Designing a minibinder against a bacterial tetratricopeptide repeat protein

Target, a bacterial tetratricopeptide repeat protein: MNFEAFTNSLSQAVPSKELSVYLQSLWYDGKGDWNKAHTIIQDMEDETGSWIHAYLHRKEGDKWNANYWYTRASKSMPHYDLEQEWEEIVKALL

Starting binder: NRLIRILRRILRIIRDLRREIKRIIRELAEEADEVEAARRAGRNNARYAREEEYLKRIIFLLYDIYHALHKIQKAVETMLRILESQ

Predicted structure:
């Protein structure tokens, strides 16, 4: 599945079962369901899970919690916008 | 029954601790934001830079504790589900 197909799939009621846990979290966030996205990823503490976790807390405005998770992901908080980061994470995982 | 009561007590303590730690983190984050603002204003930059570094480190460690307590909380909740289903 490419990025265009992924974004087109947001019109569906549920994500494809073939998507990784990481991509399912980002799918729900893309659809506007922050709480579901967070619930899916909150216990994934590897670098990928930490990156998505950081992004979600940046989106909600919890800067210090986001920075904690960016550090766990071996990253720093981006200076570019949230839509660009969402796209970056999705493309890295497809 | 006695084990269940102990586990429920642990759960209560952990939930209270997580709440207090998160409150302390918020207070420290406010202080860190004020110190950053003072540093950007150009007064006493070296002192404020050191203070800011220390606040960031303390906040990070408190988040480590906060999230570690979450793991313990989940383990206790799982154990209670098993015991209460018997």
């Amino acid at each position: 599945m490419n990025f265009e197909a992924f974004t087109n799939s947001l019109s569906q009621a549920v994500p494809s079962k073939e998507l990784s846990v990481y991509l399912q979290s980002l799918w729900y966030d893309g659809k506007g369901d922050w709480n579901k996205a967070h619930t899916i990823i909150q216990d994934m503490e590897d670098e990928t899970g930490s990156w998505i976790h950081a992004y979600l807390h940046r989106k909600e405005g919890d800067k210090w919690n986001a920075n904690y998770w960016y550090t766990r992901a071996s990253k720093s908080m981006p200076h570019y916008d949230l839509e660009q980061e969402w796209e970056e994470i999705v493309k890295a995982l497809l | 029954n006695r084990l269940i009561r102990i586990l429920r007590r642990i759960l209560r303590i952990i939930r209270d601790l997580r709440r207090e730690i998160k409150r302390i983190i918020r207070e420290l984050a406010e202080e860190a934001d004020e110190v950053e603002a003072a540093r950007r204003a150009g007064r006493n930059n070296a002192r404020y830079a050191r203070e800011e570094e220390y606040l960031k480190r303390i906040i990070f460690l408190l988040y480590d504790i906060y999230h570690a307590l979450h793991k313990i909380q989940k383990a206790v909740e799982t154990m209670l589900r098993i015991l209460e289903s018997q």

All structures and effects here are computed rather than measured, each effect by comparing predicted interfaces.

1. What does p.His70Arg do in the binder's second helix? Prediction: binding is stronger. His70 has no steady target contact, whereas the longer, positive arginine forms a salt bridge with target Asp43 and packs against and hydrogen-bonds to target Gln42. This mutant becomes the best design so far.

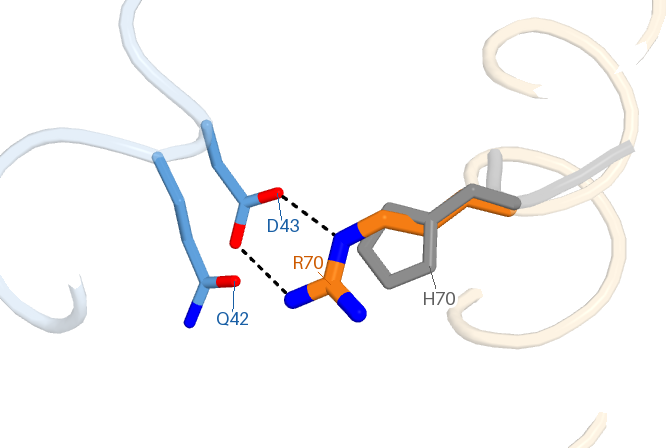
p.His70Arg beside target Gln42 and Asp43, with the old side chain gray, the new one orange and target residues blue. Only one of the repeated predictions is pictured each time, with dashes for its possible hydrogen bonds; the discussion ignores those that don't recur across predictions.

2. How does p.Ile59Val/p.Lys71Glu, in the same helix, compare? Prediction: binding weakens. Valine still packs against target Trp64, but position 71 trades its salt bridge with target Glu45 for a negative charge near Asp43 and Glu45. Binder Arg70 also loses its hydrogen bond to target Gln42. Repulsion is a likely cause, though neither substitution is tested alone.

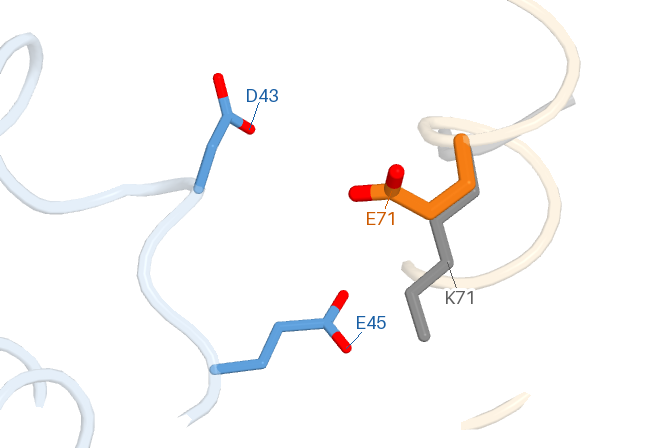
p.Lys71Glu with target Asp43 and Glu45.

3. What follows from p.Tyr63Asp/p.Arg70Asp? Prediction: binding is far weaker, and the binder cannot be placed reliably. The pair removes a ring that lay against target Trp64, Asn65 and Tyr68, and puts an acid where arginine paired with target Asp43. Either could be costly.

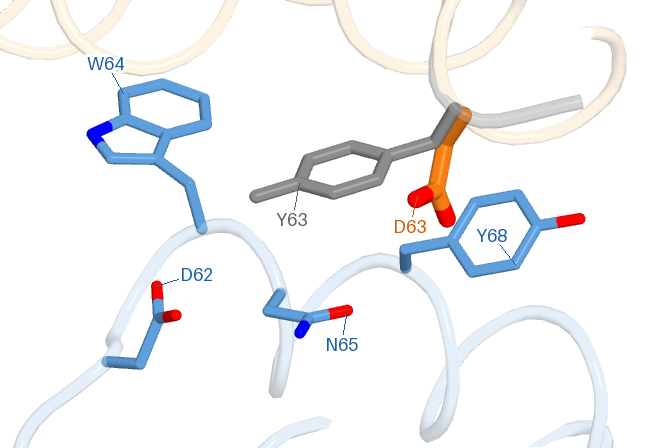
p.Tyr63Asp overlaid on the earlier design's pose, with target Asp62, Trp64, Asn65 and Tyr68.

4. And p.Tyr63Arg/p.Lys71Gln? Prediction: much weaker binding results. Arg63 hydrogen-bonds to target Asn65 and packs against it and Tyr68, but lacks tyrosine's contact with Trp64. Neutral Gln71 keeps a hydrogen bond to target Glu45 in place of the salt bridge. Both losses may contribute.

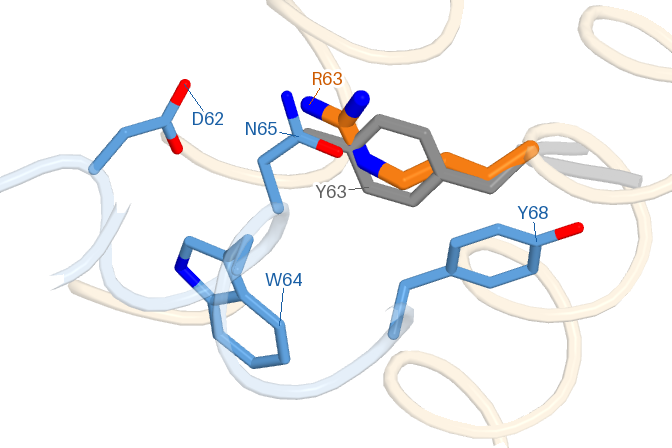
p.Tyr63Arg with target Asp62, Trp64, Asn65 and Tyr68.

5. What about p.Tyr63Lys alone? Prediction: this mutant binds more weakly. Like arginine, lysine reaches target Asn65 and Tyr68 but misses Trp64. A flexible, charged chain seems a poor replacement for a broad ring among these aromatic neighbours.

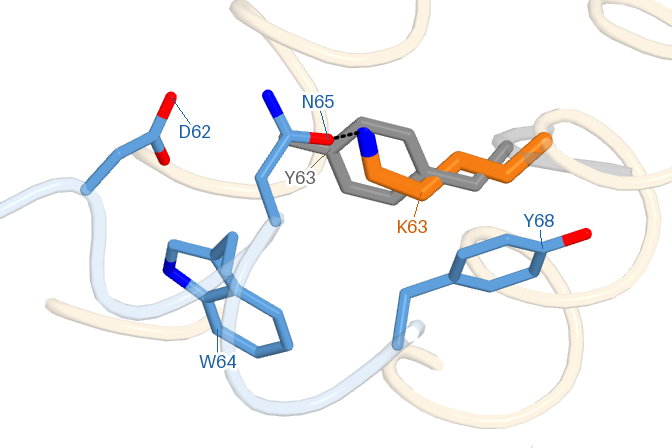
p.Tyr63Lys with target Asp62, Trp64, Asn65 and Tyr68.

6. What happens with p.Ala29Leu/p.Lys71Asn, one substitution in each helix? Prediction: binding is far weaker. Leucine packs against target Trp64 as alanine did, while the short, neutral Asn71 only grazes target Glu45. Binder Asp33 also loses its salt bridge with target Lys63. Added bulk at 29 may disturb that region, but its effect cannot be separated from the lost charge at 71.

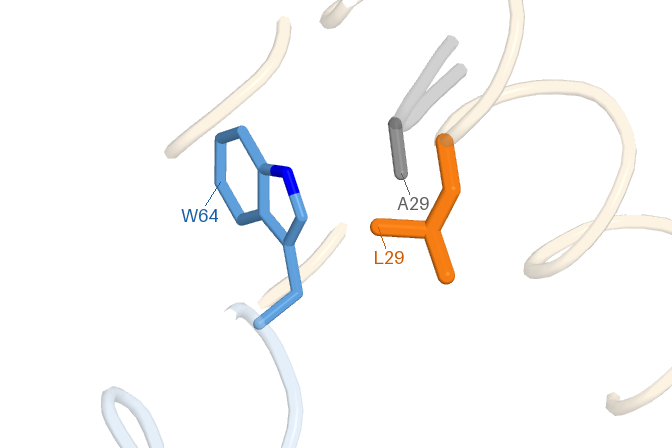
p.Ala29Leu with target Trp64.

7. How does p.Ala29Leu/p.Asp64Gln fare? Prediction: binding weakens sharply, and no dependable pose emerges. In the best design so far, binder Asp64 packs against and hydrogen-bonds to target Tyr68. Both Leu29 mutants fare badly, suggesting limited room beside target Trp64, yet each carries another substitution that could be responsible.

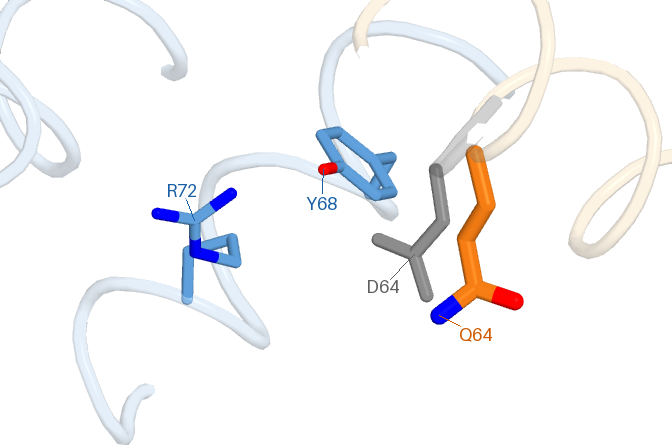
p.Asp64Gln with target Tyr68 and Arg72.

8. Does p.Lys71Arg make a difference? Prediction: binding is about the same. Arginine preserves the salt bridge with target Glu45 and adds packing there, but sits near the like charge of target Arg72, perhaps cancelling any gain. Lys71 stays.

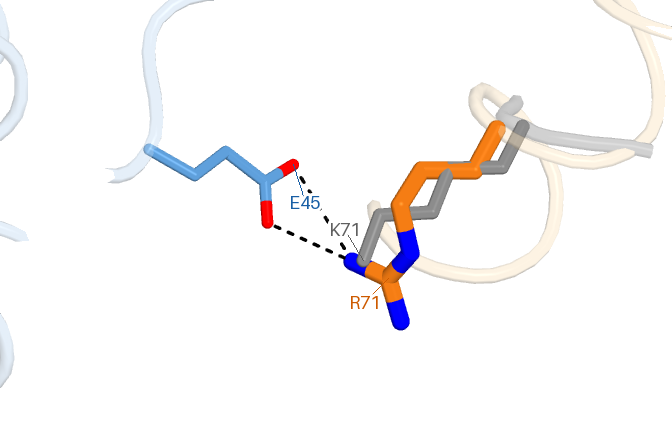
p.Lys71Arg with target Glu45.

9. What is the effect of p.Arg70Asn? Prediction: binding hardly changes. Asparagine loses arginine's links to target Gln42 and Asp43 and makes no steady contact of its own. The contacts do not explain this result, which cautions against crediting the first mutant's gain to its salt bridge alone. Arg70 is retained.

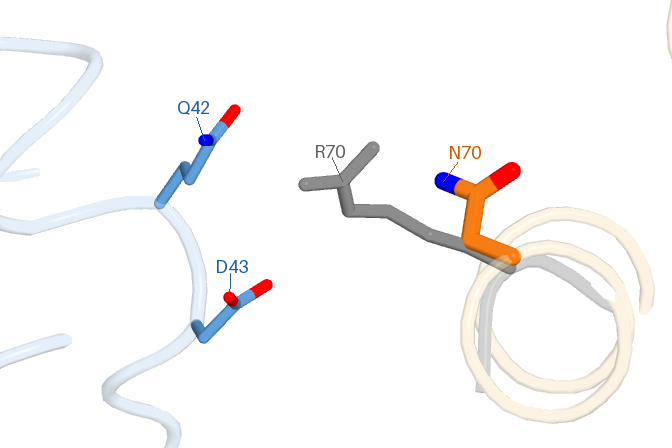
p.Arg70Asn with target Gln42 and Asp43.

10. Where does p.Asp33Arg/p.Ile59Val lead? Prediction: it leads to much weaker binding. Asp33, in the first helix, forms a salt bridge with target Lys63 and a hydrogen bond to Trp64. Arginine loses both and merely brushes Trp64. Val59 still packs against that tryptophan, so charge reversal is the likelier culprit, though the smaller side chain may contribute.

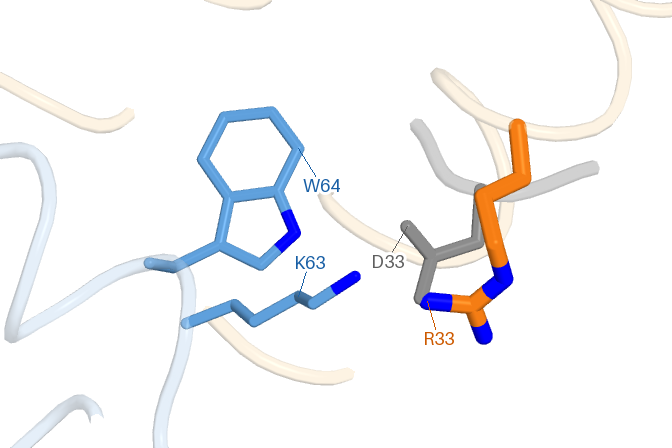
p.Asp33Arg with target Lys63 and Trp64.

11. And p.Asp33Leu by itself? Prediction: binding is weaker. Leucine has no steady target contact. Binder His67 gains hydrogen bonds to target Asn65 and Trp69, and binder Lys71 gains packing against target Glu45, but these apparently cannot compensate. This single substitution supports the value of an acid at 33.

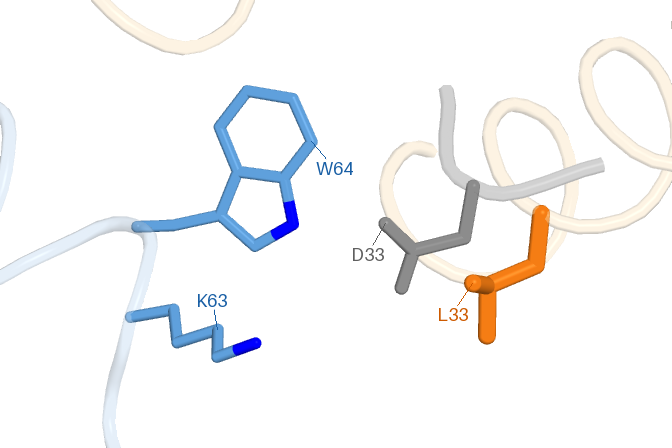
p.Asp33Leu with target Lys63 and Trp64.

12. What does p.Lys56Glu do in the second helix? Prediction: binding stays roughly level. Both side chains pack against target Trp64, suggesting that their carbon portions matter more than their charge. Binder Arg70 loses its hydrogen bond to target Gln42 at no evident cost. Lys56 is kept.

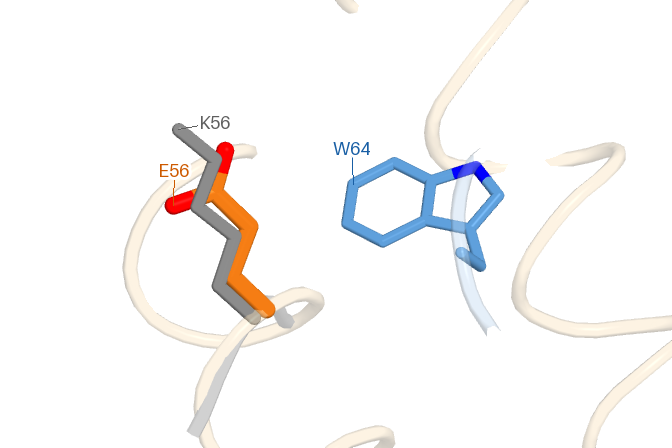
p.Lys56Glu with target Trp64.

13. How about p.Phe60Ile/p.Arg70Leu? Prediction: the pair weakens binding. Phe60 packs against target Tyr68 and Thr71, which isoleucine scarcely reaches, and Leu70 makes no steady target contact. Since asparagine at 70 loses the same contacts without penalty, the missing ring is the more plausible cause, though it is not tested alone.

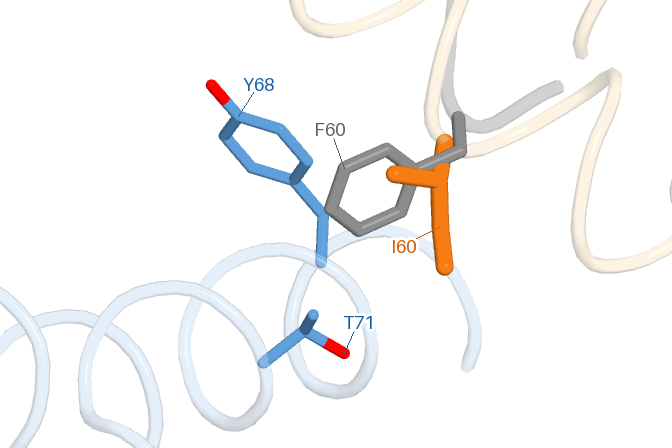
p.Phe60Ile with target Tyr68 and Thr71.

14. What comes of p.Tyr63Phe? Prediction: stronger binding comes of it. Phenylalanine keeps the packing against target Trp64, Asn65 and Tyr68 while giving up the hydrogen bond to the Asn65 backbone. The ring appears to be what counts, and the hydroxyl may not repay the cost of shedding its water. This mutant, still carrying Arg70, is now the best design so far.

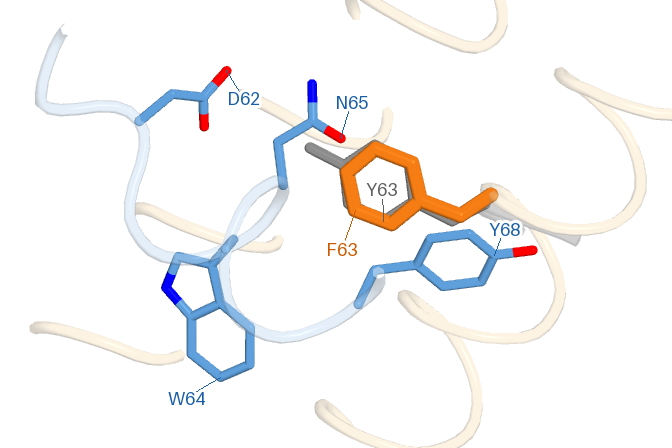
p.Tyr63Phe with target Asp62, Trp64, Asn65 and Tyr68.

15. What happens with p.Phe60Tyr/p.His67Tyr? Prediction: binding strengthens. Phe60 here packs against target Asn67, Tyr68 and Thr71, whereas Tyr60 packs against Trp64 and Tyr68 and hydrogen-bonds to the Asn67 backbone. Binder Tyr67 keeps histidine's packing against target Tyr68 and Trp69, reaches His53, and hydrogen-bonds to Asn65 and Trp69. Binder Lys22 also gains a salt bridge with target Asp62. Rings with polar tips seem to suit this mixed surface, but the credit cannot be divided. Both substitutions join the best design so far.

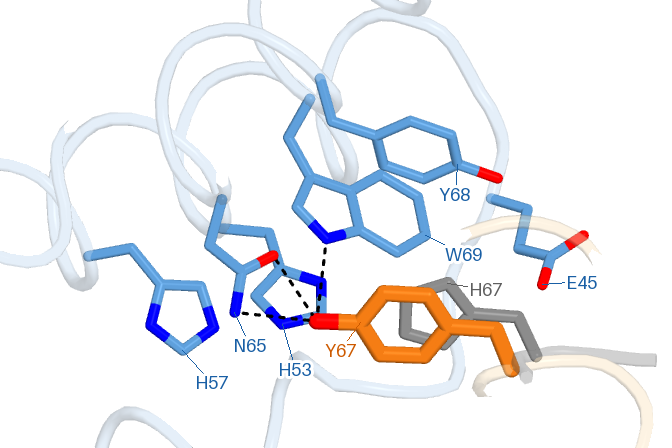
p.His67Tyr with target Glu45, His53, His57, Asn65, Tyr68 and Trp69.

16. Does p.Lys74Ser, further along the second helix, alter anything? Prediction: binding is essentially unchanged. Lysine packs against target Asp43 and forms a salt bridge with it, while serine makes only glancing contact. This peripheral bridge may be dispensable because binder Arg70 also pairs with Asp43. Lys74 remains.

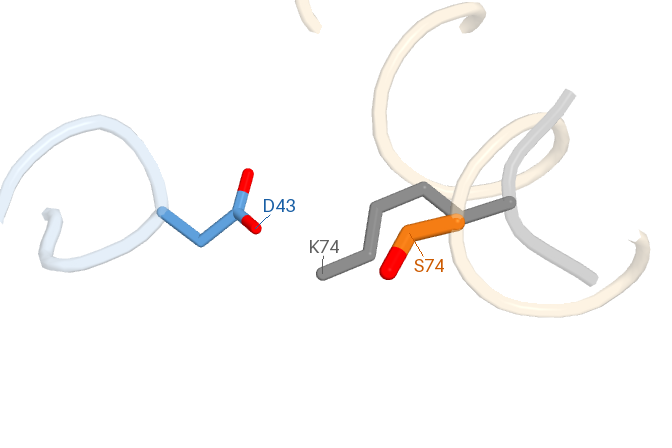
p.Lys74Ser with target Asp43.

The best design overall is mutant 15, carrying p.Phe60Tyr/p.Tyr63Phe/p.His67Tyr/p.His70Arg. It has a confidently modelled interface and is predicted to bind far more strongly than the starting binder.

Final binder: NRLIRILRRILRIIRDLRREIKRIIRELAEEADEVEAARRAGRNNARYAREEEYLKRIIYLLFDIYYALRKIQKAVETMLRILESQ

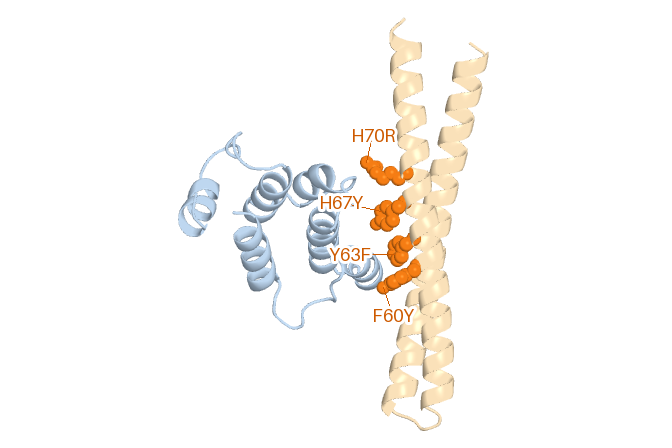
The final complex, with the target pale blue, the binder pale orange and side chains that differ from the start as orange spheres.

What, then, does this target want? The predictions favor aromatic side chains against its Trp64, Tyr68 and Trp69: phenylalanine at binder position 63, and tyrosines at 60 and 67, tested as a pair. Binder Ala29, Ala32, Lys56 and Ile59 complete the packing around target Trp64, with glutamate also tolerated at 56.

Around this core, the predictions favor complementary charges: an acid at binder 33 facing target Lys63, and lysine or arginine at binder 71 facing target Glu45. Binder Asp64 contacts target Tyr68 and, in the final model, Arg72, though its contribution is never isolated. Arginine or asparagine serves at binder 70, and lysine or serine at 74.

The predictions argue against a charged side chain at binder 63 and against losing the acid at 33. On the less certain evidence of paired substitutions, they also discourage removing the positive charge at 71, losing the ring at 60 or adding bulk at 29.